Scientist: The target is a polyketide cyclase from Kytococcus: MKSFEVERFASAPVEAVWPLLIEFAPRSAYSPYKVTTTAPGPVGIGWTFEARTPVGLGSARDEFKVTRWTPPAGGPAAFSLRRVGSRVAGWCDVTMTPHPRGCRISWRESVRPSGMGGDGAAERAVNKAVKRAIEAAEASSRRA

The starting binder is: DPDRAYRIKVIRSLIQSGVLSLDGLRYSLQYLESRGLRNPDWQAVIAVARRVVARRAEEERRAA

Predicted structure:
Amino acid sequence: MKSFEVERFASAPVEAVWPLLIEFAPRSAYSPYKVTTTAPGPVGIGWTFEARTPVGLGSARDEFKVTRWTPPAGGPAAFSLRRVGSRVAGWCDVTMTPHPRGCRISWRESVRPSGMGGDGAAERAVNKAVKRAIEAAEASSRRA
Amino acid sequence: DPDRAYRIKVIRSLIQSGVLSLDGLRYSLQYLESRGLRNPDWQAVIAVARRVVARRAEEERRAA
């Protein structure tokens, strides 16, 4: 089990970054996860979704559960995910901390031991997704 | 409060931009409504979000 952390700054308020990060990270073509099904009901702690990750010519199915859900309310925001139904534990912890001219994003994630993918692939995919969310949030800030 | 005014403008711009999926818009609307915000500028953003969600939902129904 290996982990990584991506830290980035956005010149946009947490309130703009939050929805974009949730939109892009699990559903981005650059993310290791493509959301394919979601549990019915409101998003929050206990909510689950199924993601498919390309593996060779097929895909792997992973189920995730939301274990922390703290949307922005004038302060820091966070969410956490845990993989369910696997012998190898998987987790993701994301925080967003307000700053005077934007916010700082911290994305911490565990990855499966390397076997079929390169060791840096998940970190690169998260970096791309976070950059996409930041770019979109900053574009919205400029239009405002 | 100028920080609040700026945040309101940015969120309104995001909702109107078309970047969020219908699910993303619905989650944002649920969040905004759950906060019990009474400020008229926030209420205006909630009203915009409701109209955008309704329009996008109708478009998806017609495409199905």

All structures and binding outcomes here are computed predictions, not measurements.

The first step is valine 10 to serine, in the binder's first helix. The valine rests against target Pro13, Ser140, Ser141 and Ala144. Is predicted binding more or less avid afterward?

Colleague: More avid, it seems. Ser10 still touches target Pro13 and Ser141 and adds a hydrogen bond to Ser141, so a small hydroxyl group probably suits this partly polar spot. Elsewhere, binder Tyr6 gains a hydrogen bond to the target backbone, Tyr31 switches backbone partners, and Asp23 loses a salt bridge. This becomes the parent sequence.

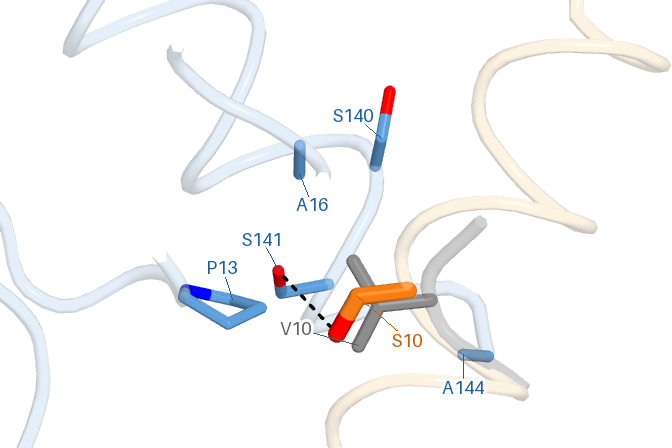
Valine 10 to serine, with the old side chain gray, the new one orange, and target Pro13, Ala16, Ser140, Ser141 and Ala144 blue. In every panel, a dashed line is a polar contact in that particular model; some don't hold up in repeat predictions, and the text doesn't count them.

Scientist: Next come leucine 14 to arginine, in the first helix, and leucine 20 to tyrosine, in the binder's loop. Both leucines touch target Pro19 and Leu20; the first also meets Ala16, the second Glu23. Is binding diminished?

Colleague: Yes, the prediction is greatly diminished, with no reliable bound arrangement. A charge and a bulky ring may fit this nonpolar patch poorly, though their effects can't be separated.

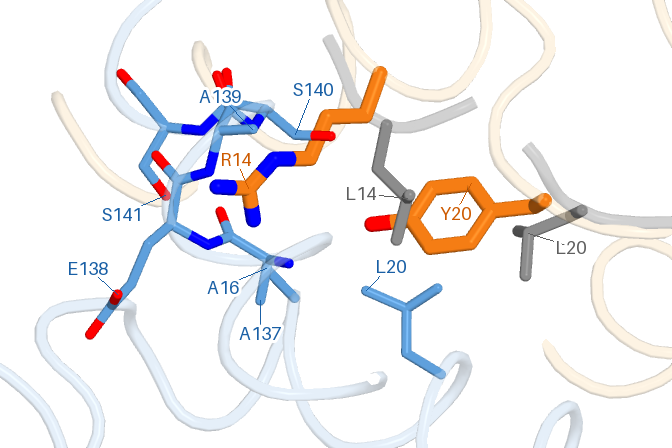
Leucine 14 to arginine and leucine 20 to tyrosine, overlaid on the parent's pose near target Ala16, Leu20 and Ser140.

Scientist: I'm considering tyrosine 31 to arginine, in the second helix. The tyrosine lies against target Trp18, Pro19, Pro71 and Pro72 and hydrogen-bonds to Glu15's backbone. Better or worse than the parent sequence?

Colleague: Far worse; predicted binding drops, and the binder's placement becomes uncertain. A tryptophan and prolines likely favor an aromatic ring over a flexible, charged chain.

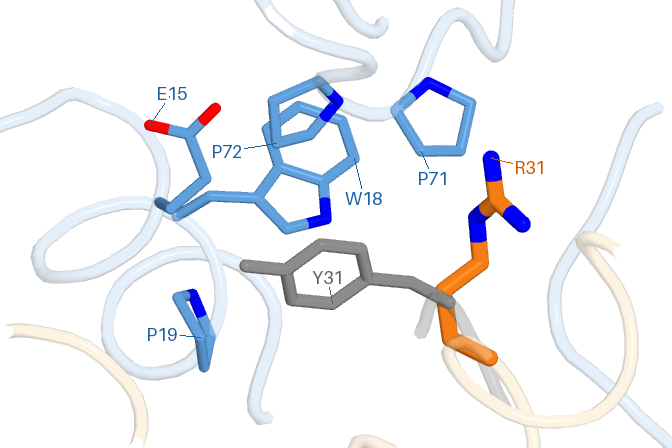
Tyrosine 31 to arginine, with target Glu15, Trp18, Pro19, Pro71 and Pro72.

Scientist: In the same helix, take tyrosine 27 to tryptophan with serine 28 to alanine. The tyrosine contacts target Ile22 and Val43, while the serine grazes Pro19. More avid or less?

Colleague: Apparently neither; modelled binding looks unchanged. Trp27 keeps the same partners and Ala28 settles against target Pro19. The larger ring seems to add little, and neither replacement is kept.

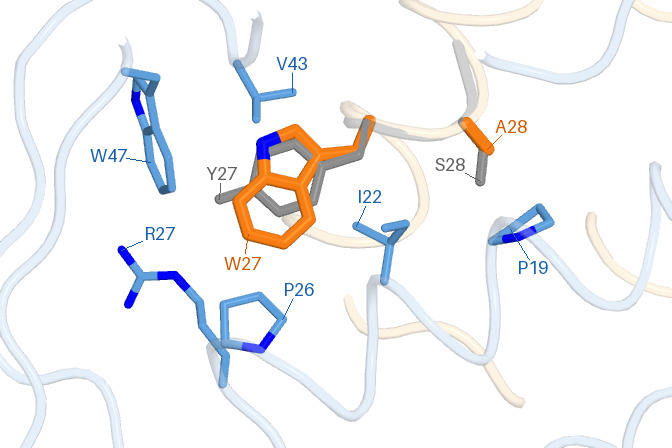
Tyrosine 27 to tryptophan and serine 28 to alanine, with target Pro19, Ile22 and Val43.

Scientist: What about leucine 14 to isoleucine with leucine 20 to arginine? These are again the leucines covering target Pro19 and Leu20. Is binding diminished?

Colleague: Yes, sharply, in the prediction. Ile14 touches target Leu20, Ala136 and Ser140 but leaves Ala16 and Pro19. Arg20 forms a salt bridge with target Glu23 and a hydrogen bond to Pro19's backbone, yet binder Tyr31 loses its hold on target Glu15 and Pro19. The new polar contacts apparently can't repay the disturbed packing.

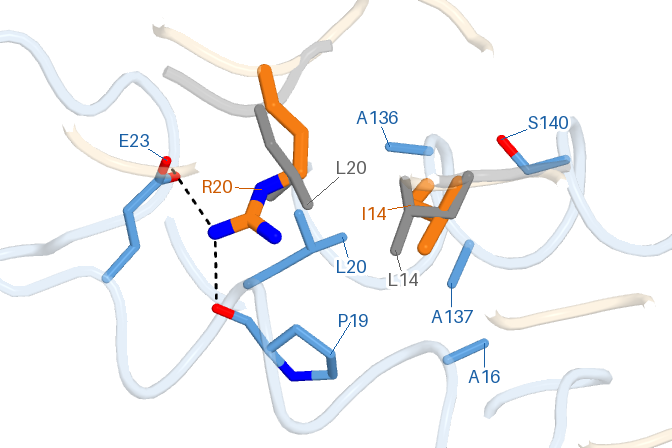
Leucine 14 to isoleucine and leucine 20 to arginine, with target Ala16, Pro19, Leu20 and Glu23.

Scientist: Should I order serine 17 to tryptophan? This first-helix serine only brushes target Ser140 and Arg143. Is the variant better or worse?

Colleague: Much worse; expected binding falls. Trp17 reaches target Ala136, Ala139, Ser140 and Arg143, but the binder shifts, and its Tyr6 and Ser13 lose contacts. Making room for the ring probably compromises the fit elsewhere.

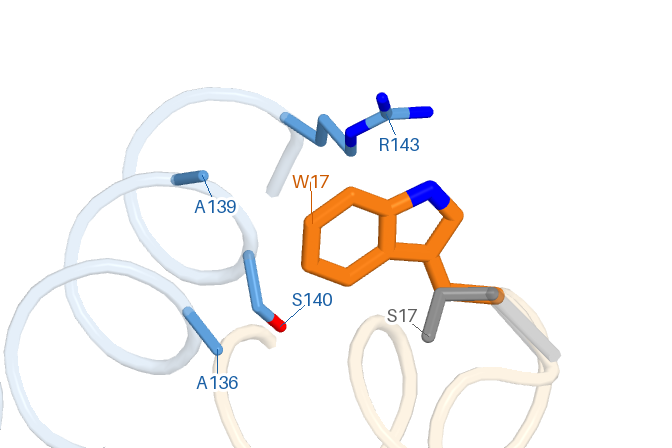
Serine 17 to tryptophan, with target Ala136, Ala139, Ser140 and Arg143.

Scientist: Binder Ser10 touches target Pro13 and hydrogen-bonds to Ser141. After serine 10 to asparagine, does the design bind more or less avidly?

Colleague: Far less avidly, the prediction suggests, and no dependable complex emerges. Asparagine can also form hydrogen bonds, but its longer amide may not fit where serine's hydroxyl does.

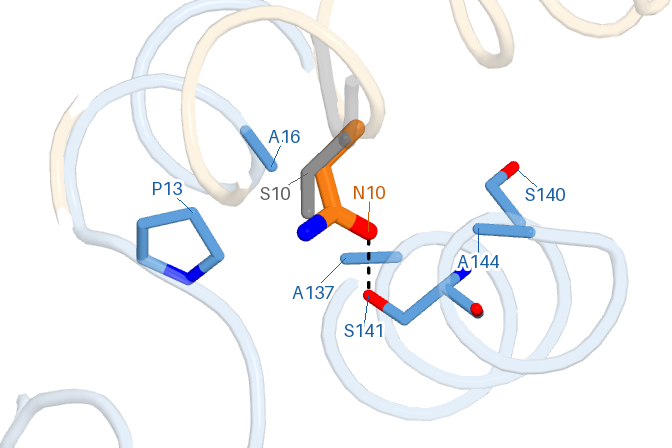
Serine 10 to asparagine, with target Pro13, Ala16, Ser140 and Ser141.

Scientist: The next step pairs arginine 7 to lysine with leucine 20 to glutamate. The first-helix arginine touches target Pro13 and forms a salt bridge with Glu15; the leucine meets target Pro19, Leu20 and Glu23. Is binding diminished?

Colleague: Yes, computed binding is severely diminished, with no trustworthy placement. Lysine preserves the positive charge, whereas glutamate brings a negative one near target Glu23. Repulsion and lost packing are plausible, but the lysine could contribute too.

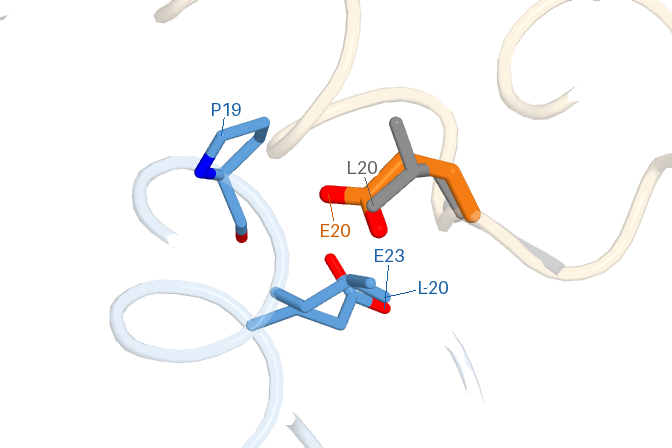
Leucine 20 to glutamate, overlaid on the parent's pose beside target Pro19, Leu20 and Glu23.

Scientist: I'm weighing valine 19 to leucine with glutamine 30 to aspartate. The loop valine skims target Leu20, Glu23, Phe24 and Ala136, and the second-helix glutamine hydrogen-bonds to the backbone of target Val43. Better or worse?

Colleague: Worse; predicted binding drops. Leu19 rests on target Leu20, but Asp30 has no consistent partner, perhaps because it is shorter and lacks glutamine's hydrogen-bond donor. Binder Ser13 and Leu14 gain hydrogen bonds to target Ser140 while binder Tyr31 leaves target Trp18, so no single cause stands out.

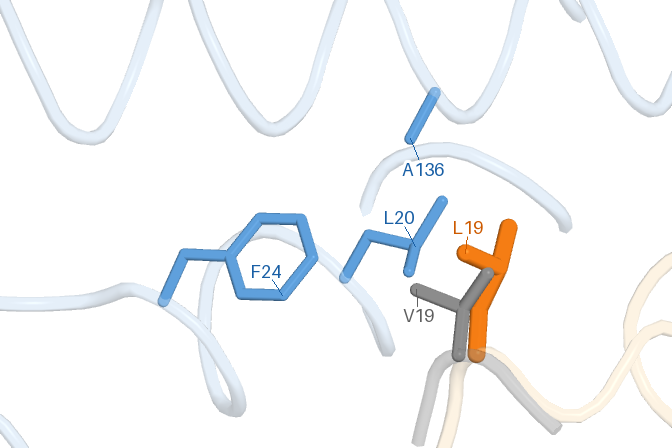
Valine 19 to leucine, with target Leu20, Phe24 and Ala136.

Scientist: Now tyrosine 27 to arginine with serine 28 to lysine. The tyrosine sits on target Ile22 and Val43, and the serine hardly reaches Pro19. More avid or less?

Colleague: Much less avid, as modelled, and the binder finds no convincing position. Two long, positive side chains probably suit this nonpolar surface badly, although either might be responsible.

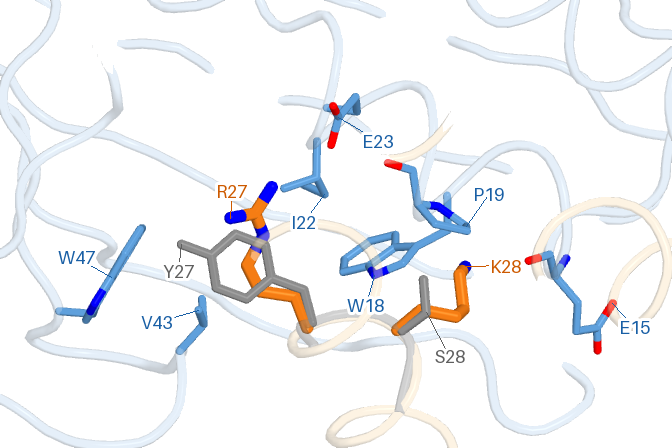
Tyrosine 27 to arginine and serine 28 to lysine, overlaid on the parent's pose near target Pro19, Ile22 and Val43.

Scientist: Consider leucine 20 to lysine alone, where the binder's leucine lies against target Pro19, Leu20 and Glu23. Is binding diminished?

Colleague: Yes, predicted binding falls steeply, leaving the contacts uncertain. Target Glu23 might look like an invitation for a positive charge, but this single replacement suggests that leucine's branched, nonpolar shape matters more.

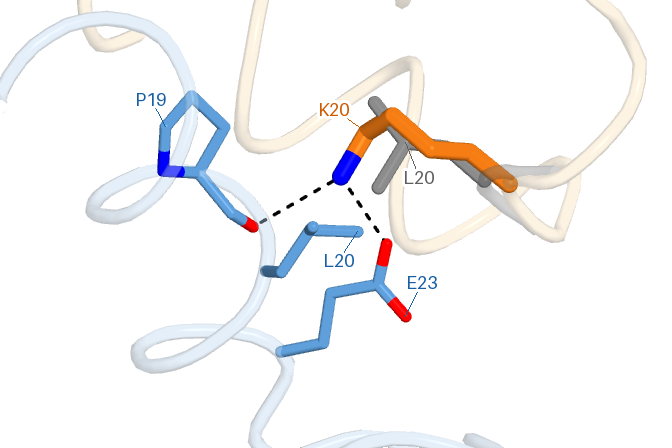
Leucine 20 to lysine, with target Pro19, Leu20 and Glu23.

Scientist: Suppose I order serine 10 to glutamate with glutamine 30 to leucine. The serine hydrogen-bonds to target Ser141, the glutamine to the backbone of target Val43. Better or worse than the parent sequence?

Colleague: Far worse in the prediction, with no well-defined complex. Glutamate may be too large at position 10, and leucine's side chain cannot form glutamine's hydrogen bond. Either could explain the loss.

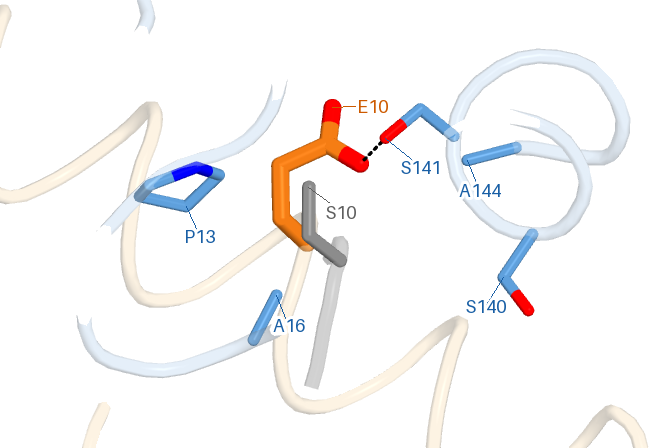
Serine 10 to glutamate, with target Pro13, Ser140 and Ser141.

Scientist: In the first helix, take tyrosine 6 to isoleucine and serine 13 to threonine. The tyrosine touches target Pro13 and hydrogen-bonds to Ser11's backbone. The serine touches target Ser140 and Ala144, bonding to Ser140's backbone. More avid or less?

Colleague: Far less avid, by the computation. Ile6 makes no lasting contact, and Thr13 keeps the packing without the hydrogen bond. Binder Ser10 and Tyr31 also lose contacts. Giving up these links to the target backbone may loosen the wider interface.

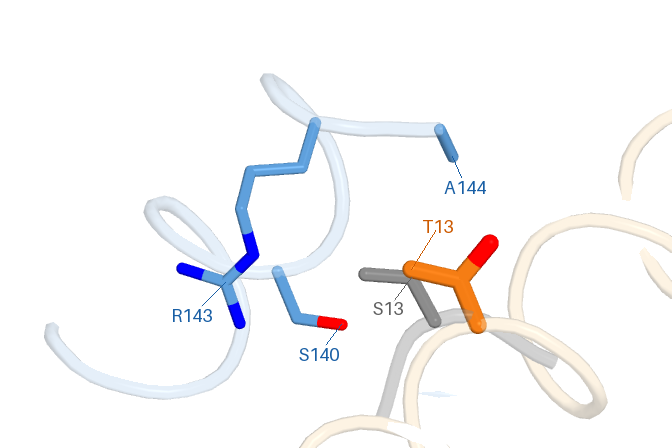
Serine 13 to threonine, with target Ser140, Arg143 and Ala144.

Scientist: Binder Leu14 covers target Ala16, Pro19 and Leu20. Is binding diminished with leucine 14 to alanine?

Colleague: Yes, expected binding is greatly diminished. Ala14 scarcely reaches target Leu20 and Ser140, and binder Tyr31 again loses target Glu15 and Pro19. Leucine's bulk likely fills this patch and helps seat the second helix.

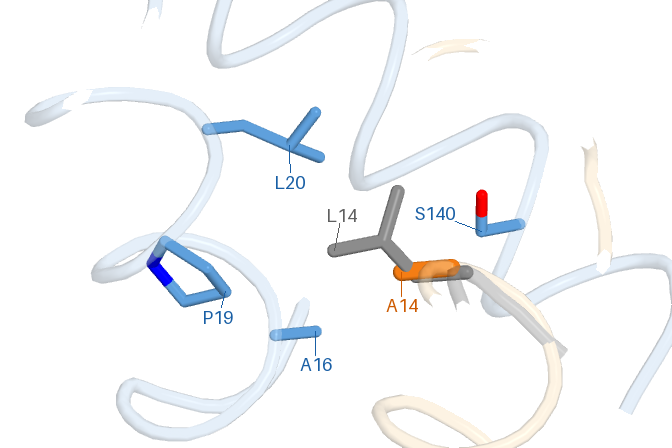
Leucine 14 to alanine, with target Ala16, Pro19, Leu20 and Ser140.

Scientist: I'm deciding on tyrosine 27 to valine, which removes the ring lying on target Ile22 and Val43. Better or worse?

Colleague: Neither; predicted binding is about the same. Val27 only grazes target Trp18 and Ile22, and binder Ser13 and Leu14 lose some packing. The contacts don't explain this tolerance, but the ring appears dispensable here. The parent sequence stays.

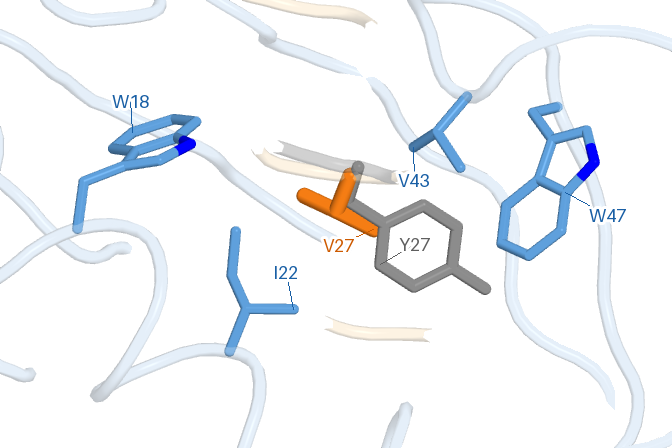
Tyrosine 27 to valine, with target Trp18, Ile22, Val43 and Trp47.

Scientist: Next are serine 21 to asparagine and tyrosine 31 to tryptophan. The loop serine hydrogen-bonds to target Glu23 through both backbone and side chain. The tyrosine contacts target Trp18, Pro19, Pro71 and Pro72 and bonds to Glu15's backbone. More avid or less?

Colleague: Far more avid, the prediction suggests. Trp31 keeps those packing partners, adds target Glu15, and hydrogen-bonds to Pro72's backbone instead. Asn21 retains the backbone bond to target Glu23 and gains a bond to Pro26's backbone. Binder Tyr27 also bonds to the backbone of target Phe24. The broader ring probably covers the prolines better while the amide extends the loop's reach, but neither earns the credit alone. Both join Ser10 in the parent sequence.

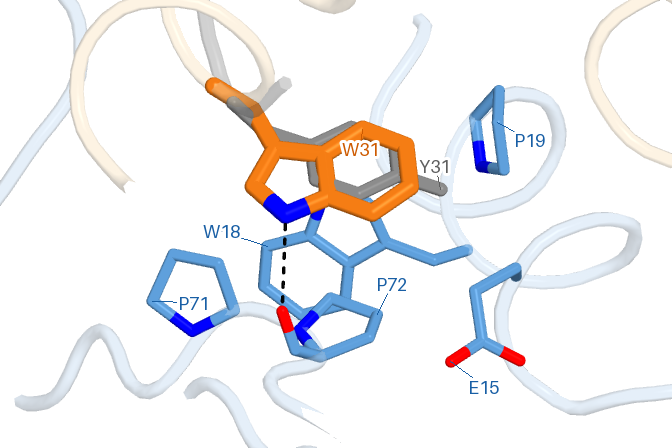
Tyrosine 31 to tryptophan, with target Glu15, Trp18, Pro19, Pro71 and Pro72.

Scientist: From there, take tyrosine 27 to asparagine and tryptophan 31 to tyrosine. Tyr27 now touches target Ile22, Glu23, Val43 and Trp47 and bonds to Phe24, while Trp31 holds the patch around target Trp18 and Pro72. Is binding diminished?

Colleague: Yes, modelled binding is much weaker. Asn27 makes only glancing contacts. Tyr31 keeps target Trp18, Pro19 and Pro71 but loses Glu15 and Pro72. Shrinking both side chains likely leaves the second helix too little grip, though their shares are unclear.

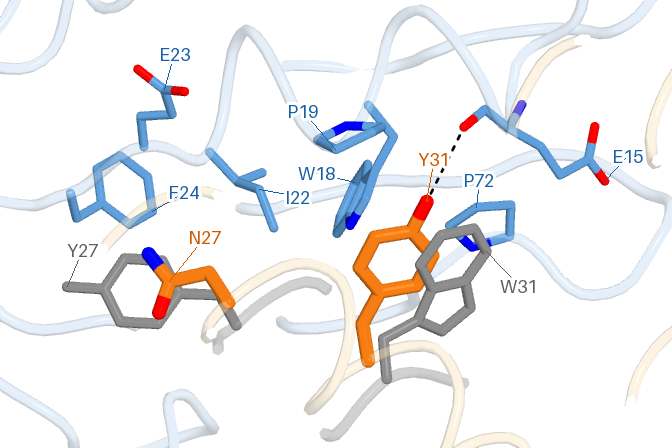
Tyrosine 27 to asparagine and tryptophan 31 to tyrosine, with target Trp18, Pro19, Ile22, Phe24 and Pro72.

Scientist: Which design comes out best overall?

Colleague: The one carrying valine 10 to serine, serine 21 to asparagine and tyrosine 31 to tryptophan. It is predicted to bind far better than the starting binder, with a confidently modelled interface. Its sequence is: DPDRAYRIKSIRSLIQSGVLNLDGLRYSLQWLESRGLRNPDWQAVIAVARRVVARRAEEERRAA

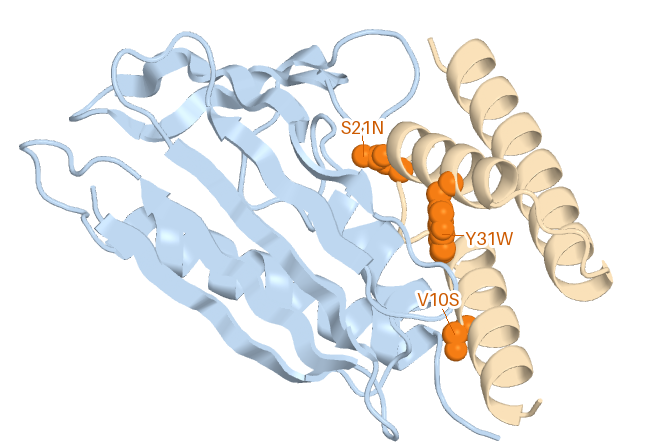
The final complex, with the target pale blue, the binder pale orange, and side chains that differ from the start as orange spheres.

Scientist: So what does this target want from a binder?

Colleague: The predictions favor nonpolar cover around target Pro19, supplied by binder Leu14, Leu20 and an aromatic residue at 31, best as tryptophan alongside Asn21. Around that center, they favor a small serine at binder position 10, bonding to target Ser141. The best design also keeps binder Tyr6 and Gln30 bonded to the target backbone, and binder Arg7 paired with target Glu15, although no step isolates those three. Binder position 27 is more forgiving, accepting valine, or tryptophan together with Ala28, in the earlier parent sequence.

The predictions disfavor longer side chains at binder position 10, a bulky ring at 17, and trimming Leu14. They also argue against putting charges at 20, 31 and probably 14, or at 27 and 28 together. Even where a salt bridge is within reach, they favor keeping the close nonpolar fit.